Engineer: The target is snaclec lebecin subunit beta from Macrovipera lebetinus: DCPSDWSSDEEHCYYVFFLLFTWEEAAKFCTQQANGGHLVSIESVEEAEFVAQLISENIKTSADYVWIGLWNQRKAPYCVSKWTDGSSVIYKNVIERFIKNCFGLEKETNYRTWFNLSCGDDYPFVCKSPA

The starting nanobody, numbered sequentially along its chain, is: DVQLVESGGGLVQAGGSLRLSCAASGFAGRTLYKYWGRQAPGKGREWVSFIEISTGSIAYASSVKGRFTISRDNAKNTLYLQMNNLKPEDTALYYCAKTYESGGDLFDSWGQGTQVTVSS

The two are predicted to dock like this:
């Protein structure tokens, strides 16, 4: 079962926090809100749509970006993108590849595309956990 | 303009207690969260505890759960953090913060913080 007030897609639980945290703060926060909690990974088009709709449900509050669990791990000679929950990076919706460390969902595409962001910026975020 | 002023910090021996207060003044949109964070020297910011205003939900960081209690007095516009069984690793600058919505945008305001030092 999901924590109180969290949304479920039958396999996972999700909650949008409109706290303005750095990526690292948000990532740690999510691990403490639910058993197995992490910043959201987006593994399919269907999950992307679910998450986008979940964020949009709070139409009075907007943010240019919303943190997700994708980050660039610096391994020479390349950067390797990884989800914080260990999920495979199979579904990708990255507009550009940068030597930046973190990613968020863009308001401009109604939270359906991912943008490479400075991890020290403060944004709201989505937590995900196993059901 | 929102102002947040923390008080109640100080030097305390391990195992001791302190109560932090955060007085808020000024007006800003609709409050979504009130919370405490802390920052130890050479470390990044760490959330400690929050209240989600719309639901009344309270949560604590795992490192403080069972020892710290957040509370508020709405009539005084004051947020509290009762800190018991303090440990040297709790040494940090403690700040209160408020996340609010105004004009469809999100904002944070922070206080300057109050120092808590826990001696072994």
């Amino acid at each position: 079962d999901c924590p109180s007030d969290w949304s479920s897609d039958e396999e996972h639980c999700y909650y949008v926090f409109f706290l303005l945290f750095t990526w690292e703060e948000a990532a740690k926060f999510c691990t403490q809100q639910a058993n197995g909690g992490h910043l959201v990974s987006i593994e399919s088009v269907e999950e992307a749509e679910f998450v986008a709709q979940l964020i949009s449900e709070n139409i009075k509050t907007s943010a240019d970006y919303v943190w997700i669990g994708l980050w660039n791990q610096r391994k020479a000679p390349y950067c390797v993108s990884k989800w914080t929950d260990g999920s495979s990076v199979i579904y990708k919706n990255v507009i550009e590849r940068f030597i930046k460390n973190c990613f968020g969902l863009e308001k401009e595409t109604n939270y359906r595309t991912w943008f490479n962001l400075s991890c020290g910026d403060d944004y709201p975020f989505v937590c995900k956990s196993p059901a | 303009d929102v102002q947040l002023v923390e008080s109640g910090g100080g030097l305390v021996q391990a195992g001791g207690s302190l109560r932090l207060s955060c007085a808020a003044s000024g007006f800003a949109g609709r409050t979504l969260y009130k919370y405490w964070g802390r920052q130890a020297p050479g470390k990044g910011r760490e959330w400690v505890s929050f209240i989600e205003i719309s639901t009344g939900s309270i949560a604590y960081a795992s490192s403080v759960k069972g020892r710290f209690t957040i509370s508020r007095d709405n009539a005084k516009n004051t947020l509290y953090l009762q800190m018991n069984n303090l440990k040297p690793e709790d040494t940090a600058l403690y700040y209160c913060a408020k996340t609010y919505e105004s004009g469809g945008d999100l904002f944070d305001s922070w206080g300057q913080g109050t120092q808590v030092t826990v001696s072994s």

Analyst: Every structure and binding outcome here is computed, not measured.

Engineer: The first trial makes F to Y at position 107 and D to S at position 108 in the binder's CDR3. F107 grazes target L20, and D108 rests against it. How does this rank against the start?

Analyst: Above it in predicted binding, so it becomes the incumbent. Both L20 contacts persist, while hydrogen bonds to target F18 and T61 disappear elsewhere. That doesn't explain the gain, and neither substitution can be credited alone.

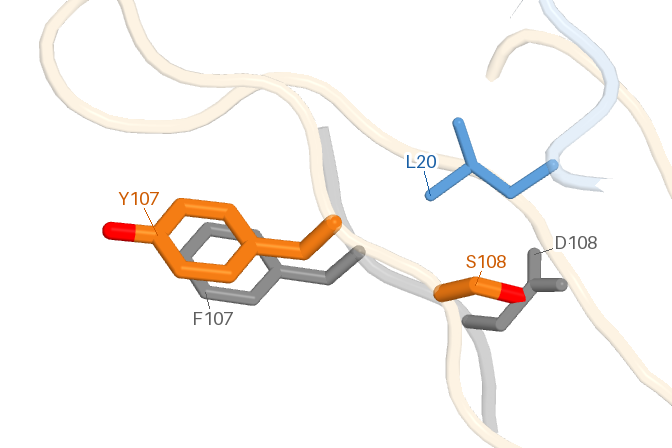
F to Y at position 107 and D to S at position 108, with old side chains gray, new ones orange and target L20 blue. Throughout, dashed lines are the polar contacts of just the one model drawn; the text follows the consensus of the predictions, so the two can differ.

Engineer: Binder D105 hydrogen-bonds to target S62. Does D to K at position 105 push affinity up or down?

Analyst: Neither, as modelled, so the incumbent stays. Lysine forms a salt bridge with target D64 instead, perhaps an even trade.

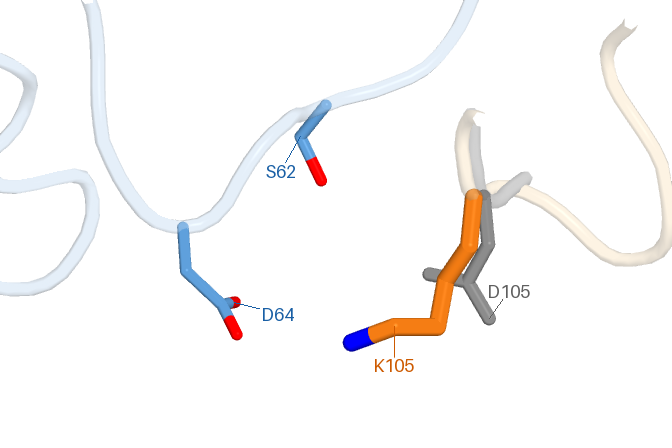
D to K at position 105, with target S62 and D64.

Engineer: Binder R30 brushes target K60, and L106 lies against target F18, L20 and P124. Is R to Y at position 30, with L to I at position 106, an improvement?

Analyst: No, a predicted step backward, and both are dropped. Tyrosine still only brushes K60, while isoleucine exchanges P124 for target T61. Either substitution could be responsible.

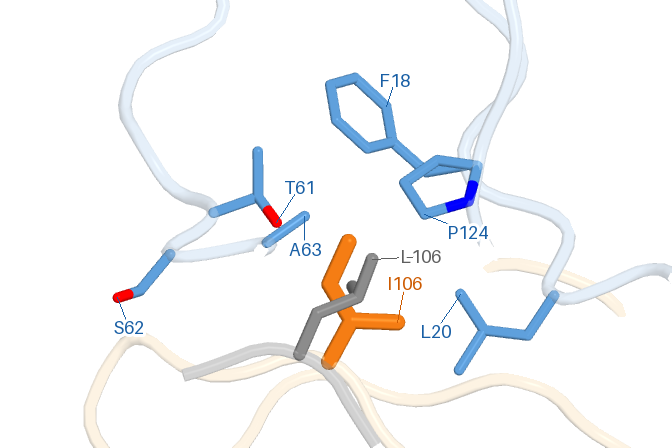
L to I at position 106, with target F18, L20, T61 and P124.

Engineer: In CDR2, binder F50 contacts target F29. What does F to I at position 50 do?

Analyst: It raises predicted affinity and is kept. Isoleucine touches target L19 and F21 as well as F29, though binder W47 loses its hydrogen bond to target Q32. A smaller, branched side chain probably fits this hydrophobic patch better.

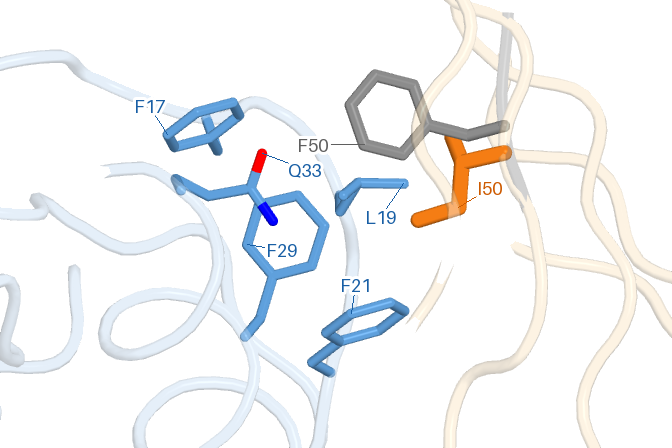
F to I at position 50, with target L19, F21 and F29.

Engineer: Binder S57 has no lasting target contact. Where does S to R at position 57 rank?

Analyst: Slightly above the incumbent in the predictions, and it carries forward. Arginine hydrogen-bonds to target Q33, plausibly spanning a gap that serine cannot.

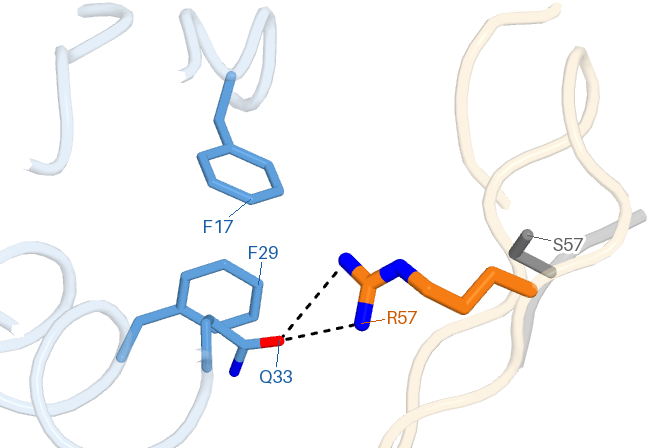
S to R at position 57, with target F17, F29 and Q33.

Engineer: Binder L106 now touches target F18, L20, T61 and P124. Which way does L to I at position 106 move affinity by itself?

Analyst: Neither way in the model, so leucine stays. Isoleucine keeps all those contacts except P124. This hints that position 30 caused the earlier pair's setback, although the binder has changed since.

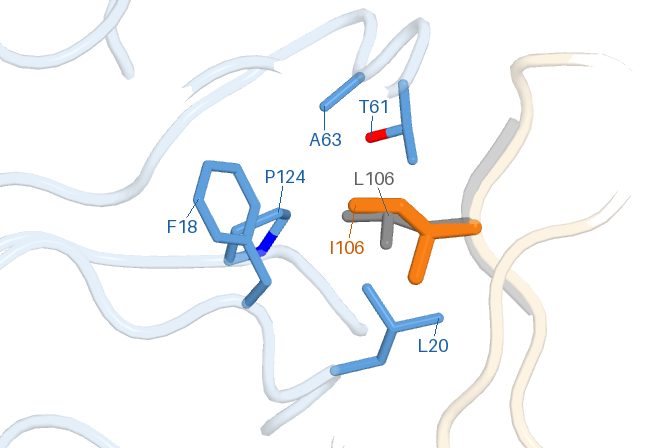
L to I at position 106, with target F18, L20, T61 and P124.

Engineer: Binder I50 sits against target L19, F21 and F29. Does the reversal, I to F at position 50, improve things?

Analyst: No, predicted binding worsens. The ring touches only F29, and hydrogen bonds gained elsewhere to target Q32 and Y15 don't compensate. Isoleucine stays, and hydrophobic fit again looks like the reason.

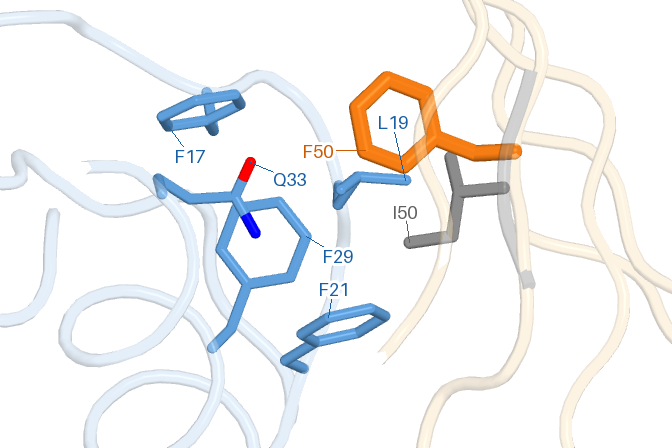
I to F at position 50, with target L19, F21 and F29.

Engineer: Binder T55, in CDR2, skims target D5 and Y15. What does T to W at position 55 do to affinity?

Analyst: Lowers it, by prediction, so threonine stays. Tryptophan finds no stable contact, binder E52 loses its hydrogen bond to Y15, and binder L106 leaves target P124. The bulky ring may disturb how the loops sit.

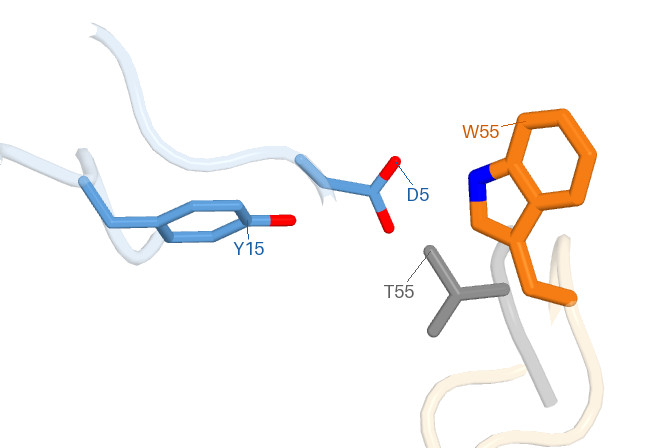
T to W at position 55, with target D5 and Y15.

Engineer: How does I to V at position 50 rank, trimming the side chain that meets target L19, F21 and F29?

Analyst: Slightly higher in computed binding, making it the incumbent. Valine gives up F21, but binder W47 gains contact with target E25, and binder A59 with target F29. Less bulk may let these neighbours settle closer.

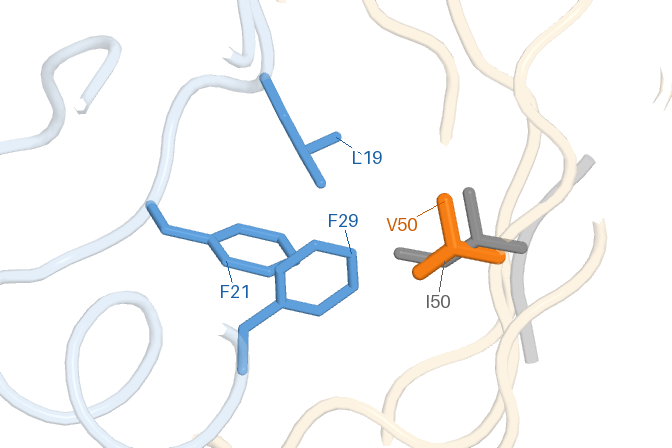
I to V at position 50, with target L19, F21 and F29.

Engineer: Binder G104 shares a backbone-to-backbone hydrogen bond with target S62. Does G to Q at position 104 send affinity up or down?

Analyst: Neither direction is predicted, and glycine stays. Glutamine preserves that bond and adds another to S62. The backbone pairing, which needs no particular side chain, may be what counts.

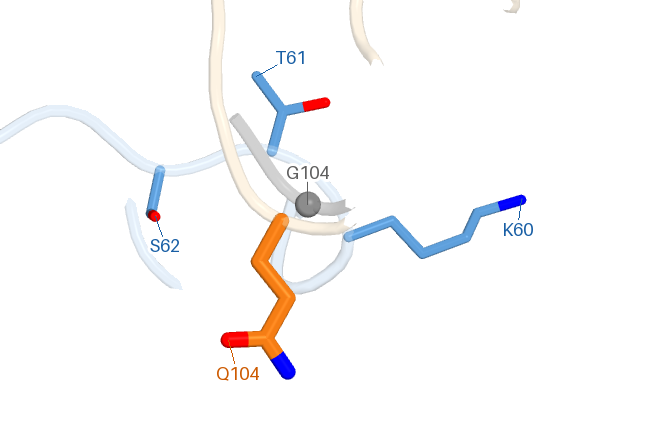
G to Q at position 104, with target K60, T61 and S62.

Engineer: In CDR1, binder L32 makes glancing contact with target F18. Is L to P at position 32 an improvement?

Analyst: No, a step backward in the model, so it is discarded. Proline sits more firmly against F18, but contacts shift elsewhere, including binder W47 leaving target E25. Its rigid ring and missing backbone NH may distort the loop.

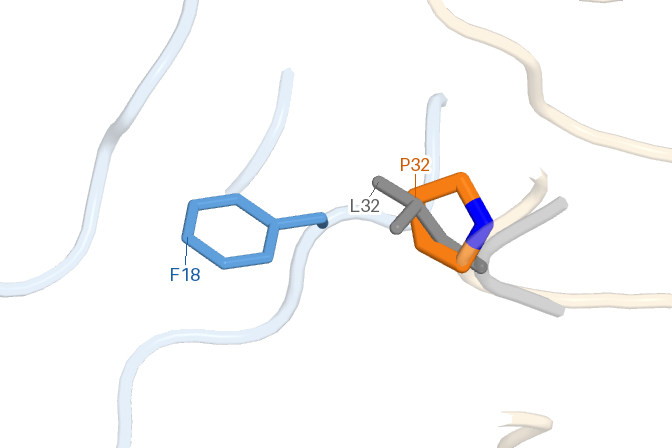
L to P at position 32, with target F18.

Engineer: What does G to D at position 104 do, where the binder's backbone pairs with target S62?

Analyst: Nothing meaningful: predicted affinity holds, and so does the incumbent. Like glutamine, aspartate keeps the pairing and adds a bond to S62, suggesting a tolerant position.

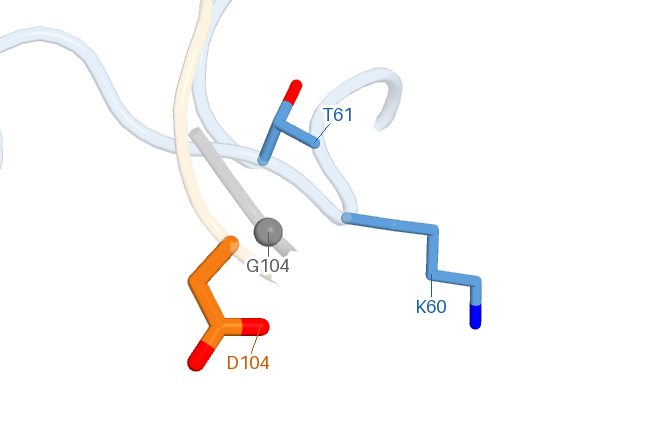
G to D at position 104, with target K60 and T61.

Engineer: Binder R57 now hydrogen-bonds to the backbone of target S4 and forms a salt bridge with target D5. Where does R to K at position 57 rank?

Analyst: Level with the incumbent, as computed, so arginine remains. Lysine makes both interactions, so either long, positive side chain seems to serve.

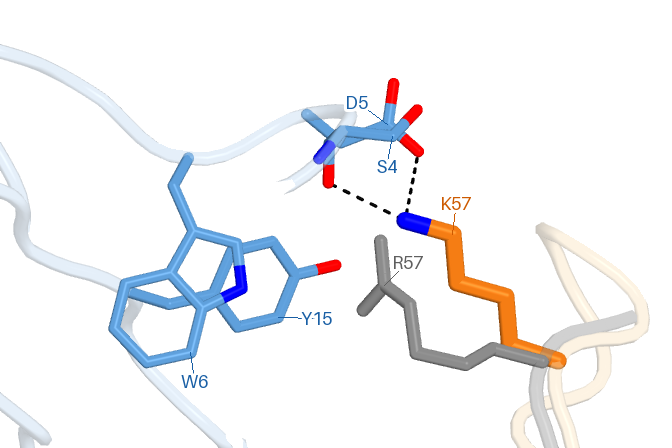
R to K at position 57, with target S4 and D5.

Engineer: Binder S108 now only grazes target L20. Does S to W at position 108 push affinity up or down?

Analyst: Down, in the prediction, and serine stays. Tryptophan presses against L20, but other binder residues lose contacts with target F17, E25 and F29. Accommodating the ring may shift the wider interface.

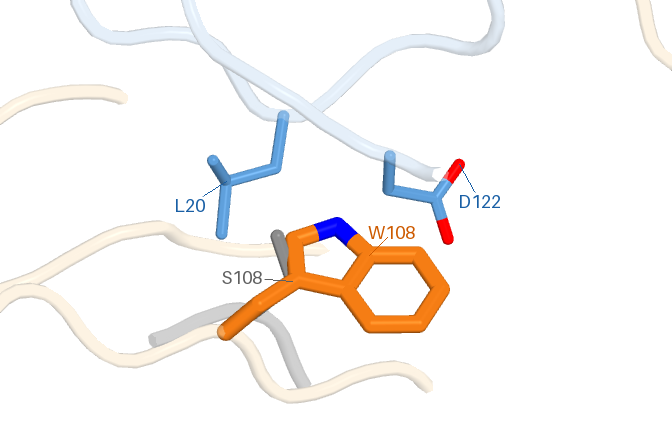
S to W at position 108, with target L20 and D122.

Engineer: Binder L106 nestles among target F18, L20, T61 and P124. Does L to M at position 106 improve on it?

Analyst: No, it is predicted to be slightly worse and isn't kept. Methionine holds only F18 and L20. An unbranched, flexible chain probably fills this site less well than leucine or isoleucine.

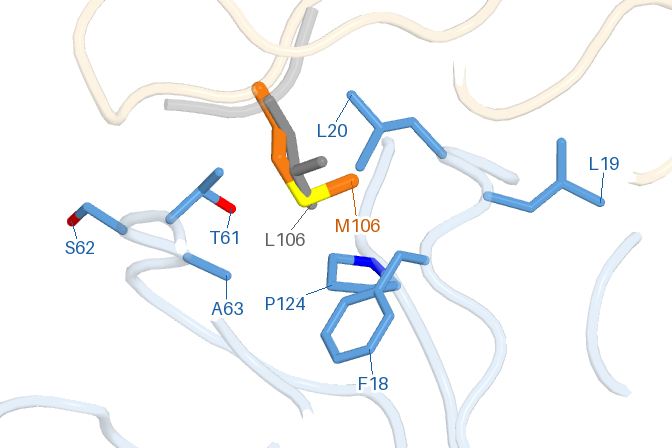
L to M at position 106, with target F18, L20, T61 and P124.

Engineer: Binder E101, in CDR3, leans on target T61. What does E to D at position 101 do?

Analyst: Expected affinity holds steady, so glutamate stays. The shorter aspartate leaves T61 and just reaches target K60. New CDR3 contacts with target S62 and L20 may compensate.

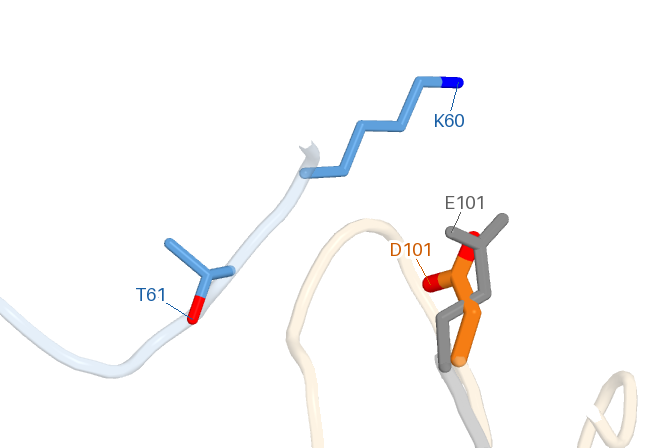
E to D at position 101, with target K60 and T61.

Engineer: Binder Y35, in CDR1, rests on target L19 and F21. How does Y to L at position 35 rank?

Analyst: Level in predicted binding, leaving the incumbent unchanged. Leucine keeps F21 and loses L19, so the aromatic ring appears dispensable.

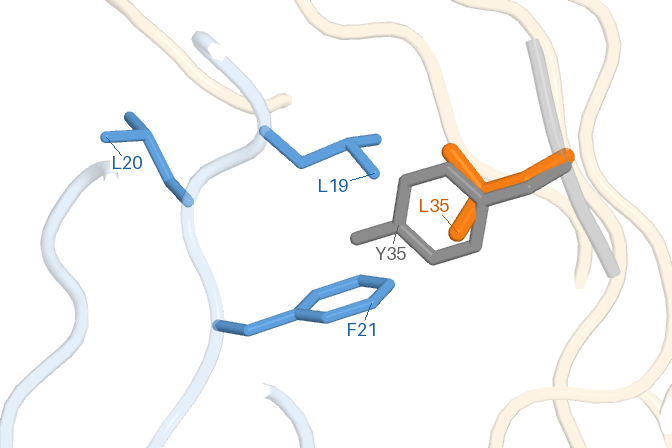
Y to L at position 35, with target L19, L20 and F21.

Engineer: Which design is best overall?

Analyst: The one carrying V50, R57, Y107 and S108. It is predicted to bind far better than the start, with a confidently modelled interface: DVQLVESGGGLVQAGGSLRLSCAASGFAGRTLYKYWGRQAPGKGREWVSVIEISTGRIAYASSVKGRFTISRDNAKNTLYLQMNNLKPEDTALYYCAKTYESGGDLYSSWGQGTQVTVSS

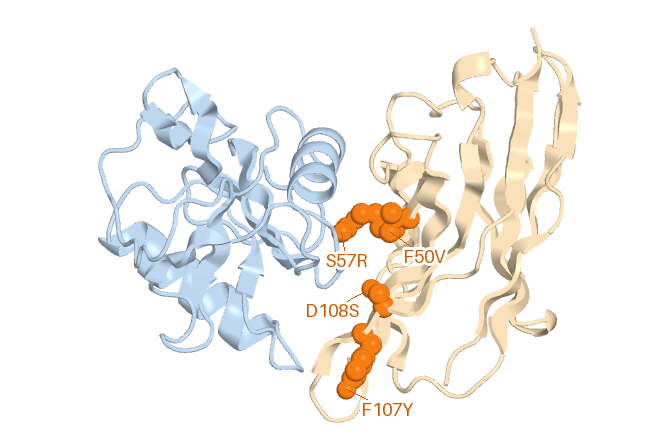
The final complex, with the target pale blue, the binder pale orange and side chains that differ from the start as orange spheres.

Engineer: What does this target want from a binder?

Analyst: The predictions favor well-fitted hydrophobic cover for target F17 through F21 and F29. Binder Y33, Y35, W47, V50, A59, T99 and L106 provide it. Position 50 does best with a small, branched side chain, 106 with leucine or isoleucine, and 35 accepts tyrosine or leucine.

Around that patch, they modestly favor a long, positive residue at binder position 57, near target D5. The modelled interface also keeps salt bridges from framework R45 to target E25 and D122 and from framework E46 to target K28, plus binder E52's hydrogen bond to target Y15, though no trial varies those residues. Binder position 104 pairs with target S62 through its backbone and tolerates glutamine or aspartate.

The predictions argue against phenylalanine at binder position 50, tryptophan at 55 or 108, proline at 32 and, mildly, methionine at 106. They also caution against judging a substitution by one closer contact, since others may be lost across the interface.